Client: The site on this metal-dependent transcriptional regulator mixes positive charges, small hydroxyl groups and exposed hydrophobic side chains. How can a minibinder satisfy them all?

Target: MERKLTASLEDYLEAILKIRDEKGIVRVKDIAKALNVKTSSVVSAIKSLTDKGLVNHEHYGYTKLTREGEQVAEEVYRRHKILYKLLSEVLKIPYEIAENDACAMEHHLSKETLERITKLIGFITACHLDKPIWLENLHYFIKENKMPDKCKLCEGAEK

Starting binder: SEQEKLISDLEFAIKVVHDQQMMLLDAVLNGTDEQAKEEYKDTKELFNDNYGIMKSMAARSSEQGKFDRQVDGLKRRYDEYTEMYKRRQ

The predicted pose of the binder on its target:
């Protein structure tokens, strides 16, 4: 499928997935609360997602992901997690700001950019249980706005 | 067409609001106090958020008379079922 969902509808799918995993069933009120929107917005979004074959609205207010809907929701969630890790763990942005910025970014990045960020996170986590030295230096620089006095790796870069 | 989409969206909204009203009715007649309280909150929120929108969509519909009656019916049942809840209290 070459056509993409709107950022708003992707947020709804992600919310539905998270609510299902937390509570088992998904109701209009749960979605409205999670996204801080009116239930009329939720009803409109569910209709759009239903028309696209991504959810079904069951009797008694339950919303269920279809198989296709779950696959899209999982991909949106994966993109969010990768961006959140970059912002919070690499850039040391406070968790609430990192969460909001990850949500804002995840719909607007190309697949290529997201793939390279995924590889960066994978590289960092594959290295060791402890932080790599360059990451410790980065965190020091973020805090102090200067390199550590004893950074041997930086001495070669002066040339 | 635009009219076909409007009617489909309106029918869906009416169905969602109606289903929630039936849940309130069932909880008032057969449920615990806590179940009835939760369905009352949900029914009130859903109806208040959607009533004006459904009225506007009905007014723009090529089947205005039909949908006006359906939306008016939702309002009447809302008033009736929420009053039944309040009397149970």

Consultant: The starting design meets them with its first two helices. All structures and outcomes here are computed, with no experimental check. Each candidate is compared with the parent sequence, the best design up to that point.

Client: Take D9Q with F12D. Binder D9 forms a salt bridge with target K47 but sits near target D51, a like charge. F12 packs against target V43, I46, K47 and H57.

Consultant: This candidate comes out far behind in the prediction, with no reliable placement on the target. A charged aspartate probably suits that largely hydrophobic patch poorly, though both mutations could contribute.

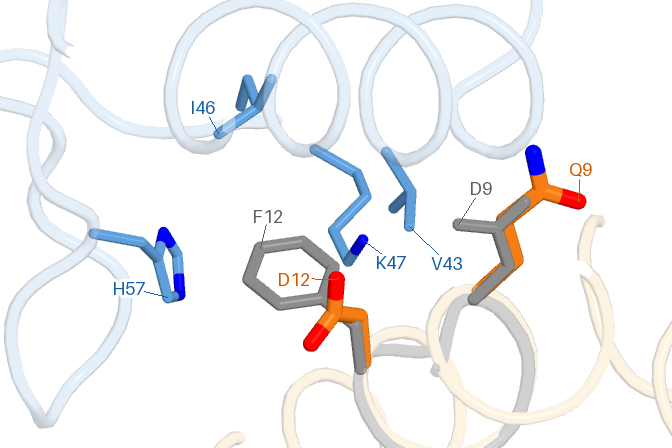
F12D and D9Q overlaid on the parent's pose by target V43, I46, K47 and H57, with old side chains gray, new ones orange and target residues blue. These views use one predicted model apiece and draw its polar contacts as dashes; only those that persist from model to model count as bonds in the text.

Client: What about H18Y? Binder H18 has no stable contact with the target.

Consultant: The prediction is essentially unchanged. Tyrosine makes no lasting contact either, and the parent stays.

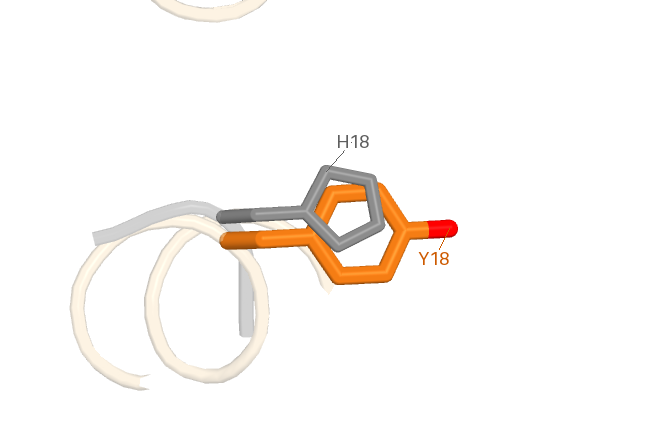
H18Y, with no target residue near enough to draw.

Client: And A13K with M23A? Binder A13 grazes target V43, while M23 rests on target Y60.

Consultant: It is predicted to bind worse. Lysine packs on target V43 and hydrogen-bonds to S44 and the S40 backbone, but alanine loses Y60. That loss may outweigh the gains.

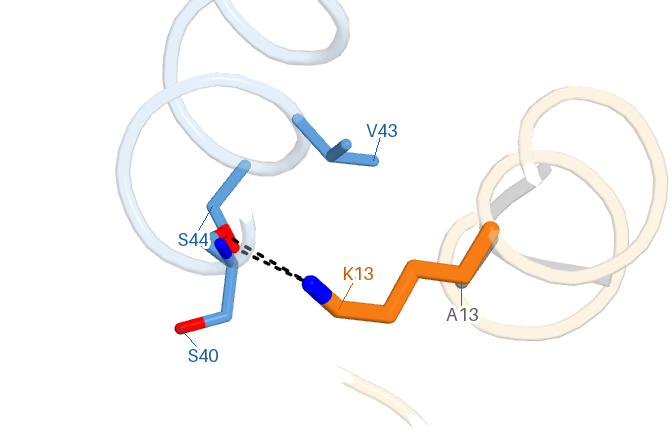
A13K beside target S40, V43 and S44.

Client: How do F12W and E45T fare? Binder F12 covers the patch around target V43, and E45 leans on target T39.

Consultant: They fall far behind in the prediction, and no dependable pose emerges. Tryptophan keeps aromatic character but may be too bulky, and threonine is a poorer helix former than glutamate. Either could be responsible.

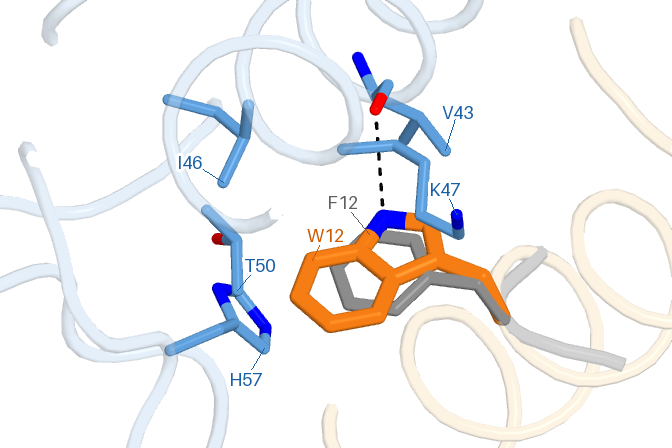
F12W among target V43, I46, K47, T50 and H57.

Client: Consider F12T with D19E. Besides that F12 patch, this involves binder D19's faint contact with target H59 and Y60.

Consultant: Predicted binding is much weaker, again without a trustworthy pose. Aspartate, tryptophan and threonine at 12 share this result, suggesting that phenylalanine's size and shape matter, although each comes with another mutation.

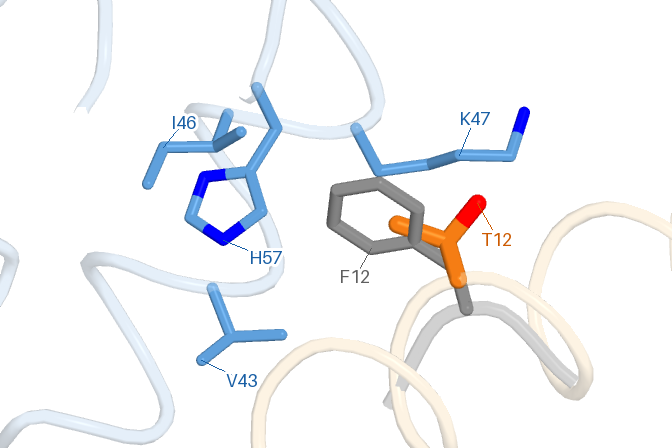
F12T facing target V43, I46, K47 and H57.

Client: What does D49P do? Binder D49 packs on target T39 and hydrogen-bonds to its side chain and backbone.

Consultant: It is predicted to bind more weakly. Proline only brushes target T39 and S40, while binder E45 trades its packing on T39 for a backbone hydrogen bond. Proline cannot replace the carboxylate's bonds and may also distort the second helix.

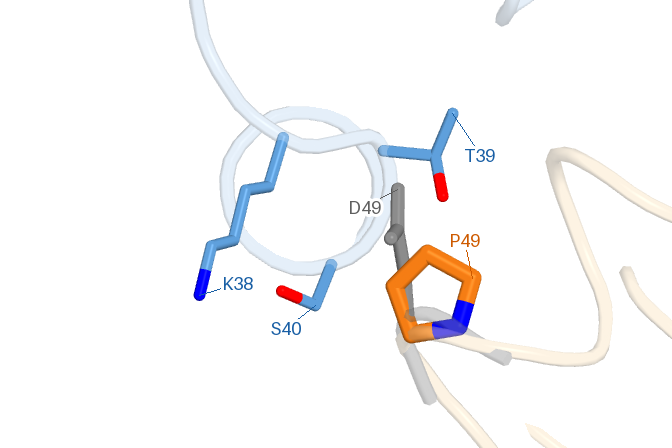
D49P near target K38, T39 and S40.

Client: And K15Q with N50Y? Binder K15 just reaches target H57. N50 hydrogen-bonds to target T39 and packs on S40.

Consultant: The pair comes out far behind in the prediction, leaving the pose uncertain. A large ring may not fit where asparagine does, but K15Q cannot be excluded.

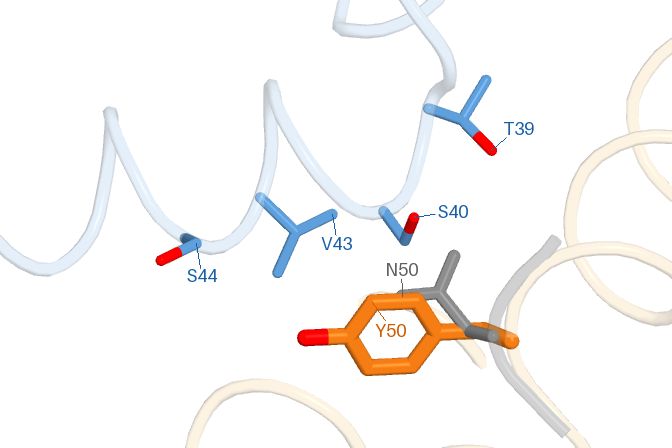
N50Y near target T39, S40, V43 and S44.

Client: Suppose we have E45A and N50S. Both original binder residues touch target T39, with N50 also against S40.

Consultant: This is predicted to bind worse. Alanine hardly reaches target T39, and serine only skims S40, without the hydrogen bond. Binder L46 gains packing on T39 as D49 loses it. The shorter side chains probably leave this region less well covered.

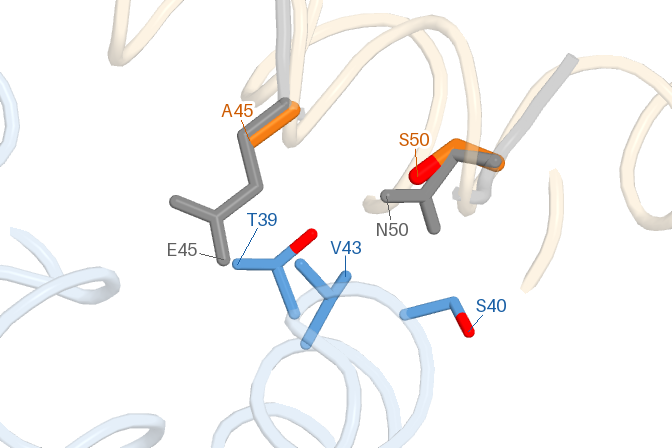
N50S and E45A beside target T39, S40 and V43.

Client: What about A13R with V71I? Binder A13 only grazes target V43, and V71, in the third helix, has no steady contact.

Consultant: This candidate comes out ahead in the prediction and becomes the parent sequence, carrying both mutations forward. Arginine packs on target V43 and hydrogen-bonds to S44 and the S40 backbone. Its long stem and polar tip plausibly suit that mixed surface. I71 makes no steady contact, though it could help indirectly.

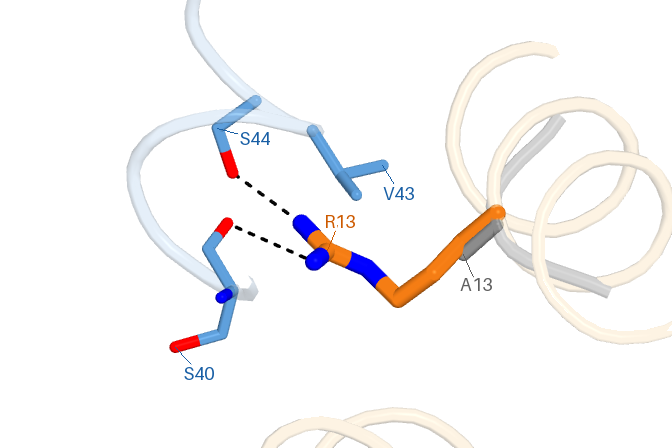
A13R alongside target S40, V43 and S44.

Client: On that parent, take D9Y with D49S. Binder D9 pairs with target K47, and D49 holds target T39 through side chain and backbone.

Consultant: It is predicted to bind far more weakly. Tyrosine packs on target S44 and K47 in place of the salt bridge. Serine still bonds to T39, but the backbone bond and packing go, as does binder N50's bond to T39. That eroded network may explain it, but the mutations are not separated.

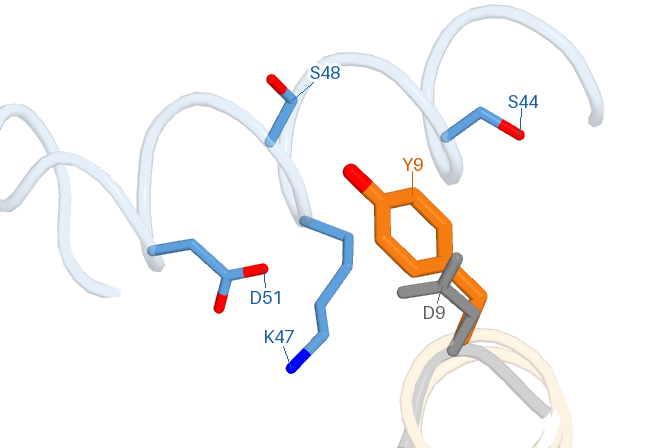
D9Y near target S44, K47, S48 and D51.

Client: And D9W with F12D? Both original binder residues contact target K47, and F12 also covers V43, I46 and H57.

Consultant: Predicted binding is much worse, with no credible pose. F12D is common to this candidate and the earlier one with D9Q, which points toward the missing phenylalanine.

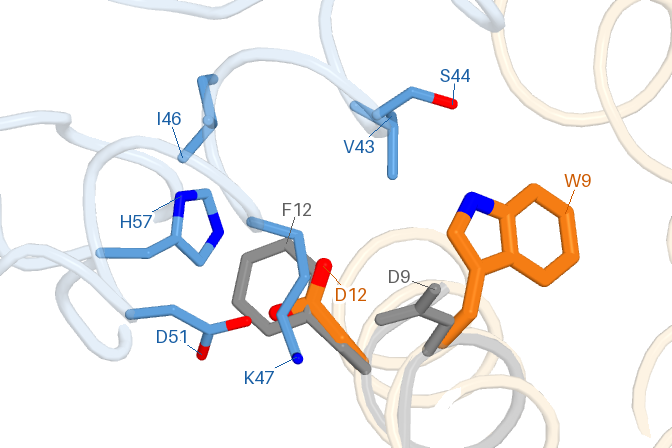
F12D and D9W overlaid on the parent's pose by target V43, S44, I46, K47, D51 and H57.

Client: How about R13K with M23V? Binder R13 engages target S40, V43 and S44, and M23 lies against target Y60.

Consultant: These come out far behind in the prediction. Yet lysine keeps the same partners and valine still packs on Y60, so the contacts do not explain it. Both candidates with lysine at 13 also replace M23, leaving the cause unresolved.

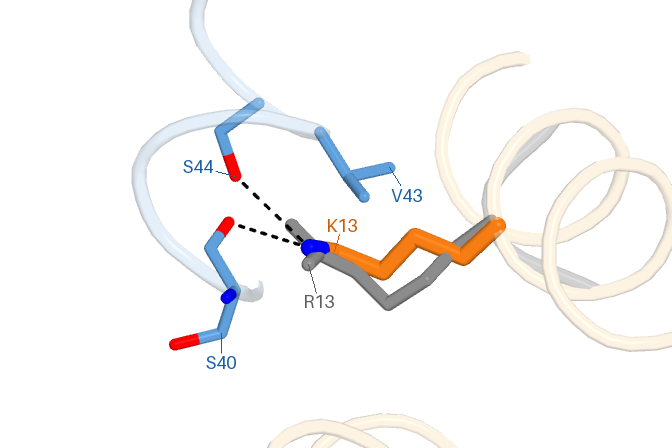
R13K beside target S40, V43 and S44.

Client: What happens with E39Y? Binder E39 forms a salt bridge with target R27.

Consultant: It comes out about level in the prediction and is not kept. Tyrosine hydrogen-bonds to R27, which suggests a neutral partner is enough here.

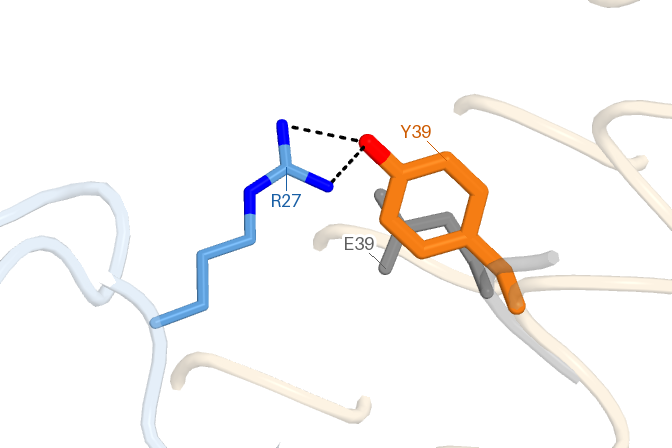
E39Y next to target R27.

Client: And D9L, at the binder aspartate that pairs with target K47 near D51?

Consultant: Predicted binding is about the same, so the parent stands. Leucine packs on K47. That packing, plus relief from D51's repulsion, may offset the lost salt bridge.

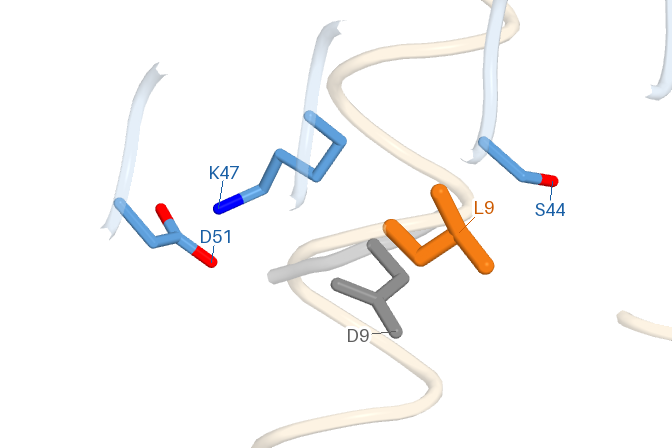
D9L near target S44, K47 and D51.

Client: Consider S8A with E38K. Binder S8 hydrogen-bonds to target K47, and E38 makes a salt bridge with target K29.

Consultant: It is predicted to bind worse. Alanine scarcely touches K47, and the new lysine sits near target R27, a like charge. Binder E45 picks up packing and a salt bridge with K29, apparently too little to offset the repulsion and lost bonds.

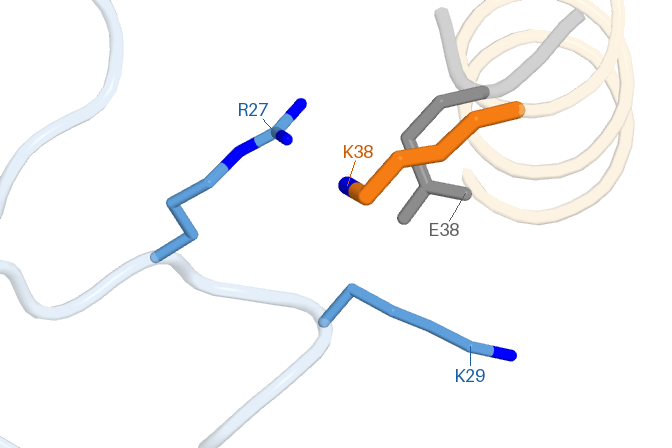
E38K near target R27 and K29.

Client: What about E63K? Binder E63 lies in a loop, with no stable target contact.

Consultant: It is predicted to bind better, and joins the parent sequence. Lysine has no stable contact either, so the interface contacts offer no explanation.

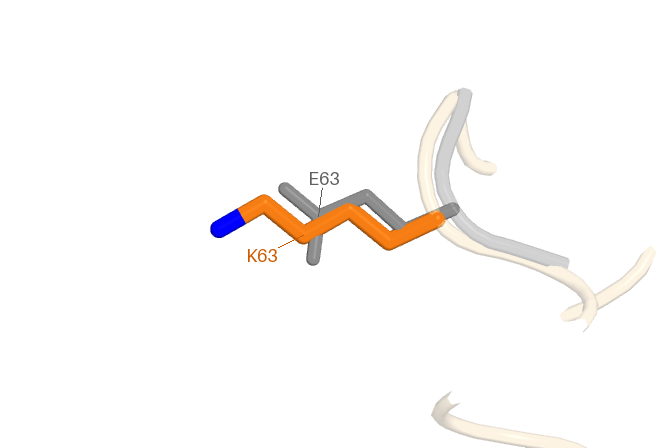
E63K, with no target residue within drawing range.

Client: And R13S? Binder R13 packs on target V43 and bonds to S44 and the S40 backbone.

Consultant: That comes out behind in the prediction. Serine only grazes V43, the arginine's hydrogen bonds vanish, and binder Q20 loses its bond to target R27. This lone mutation supports a real contribution from arginine in the predictions, probably through its reach.

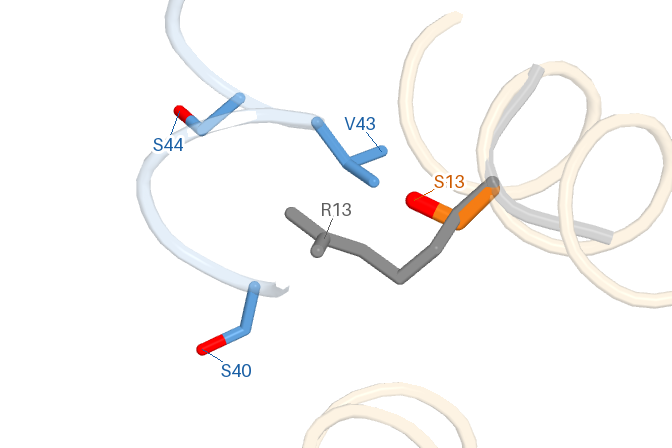
R13S facing target S40, V43 and S44.

Client: Which design is best overall?

Consultant: The one carrying A13R, E63K and V71I. It is predicted to bind far better than the start, with a confidently modelled interface.

Final binder: SEQEKLISDLEFRIKVVHDQQMMLLDAVLNGTDEQAKEEYKDTKELFNDNYGIMKSMAARSSKQGKFDRQIDGLKRRYDEYTEMYKRRQ

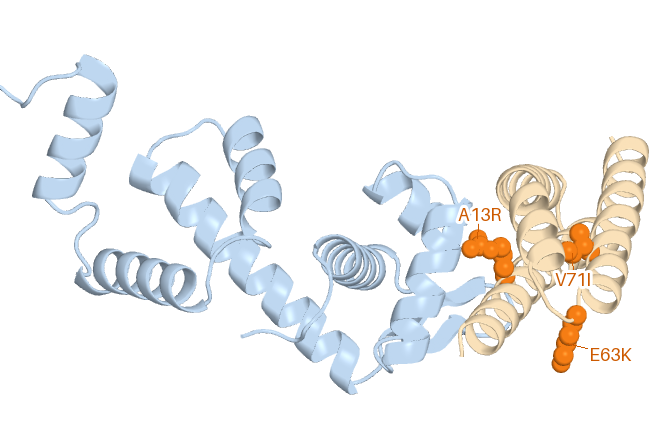
The final complex, with the target pale blue, the binder pale orange and side chains that differ from the start as orange spheres.

Client: So what does this target want from a binder?

Consultant: On the binder's first helix, the predictions favor phenylalanine at 12 against target V43, I46, K47 and H57, and arginine at 13 reaching target S40, V43 and S44. They lean toward keeping binder M23 against target Y60. On the second helix, they favor compact polar residues, D49 and N50, bonding to target T39, while acidic E38 and D42 complement the positive region around target R27 and K29. Binder position 9 tolerates leucine and 39 tyrosine, and lysine at 63 is favored for unclear reasons.

They disfavor serine at binder position 13 and proline at 49. On the less certain evidence of paired mutations, they also argue against replacing F12, changing the size of N50, or putting a positive charge at 38.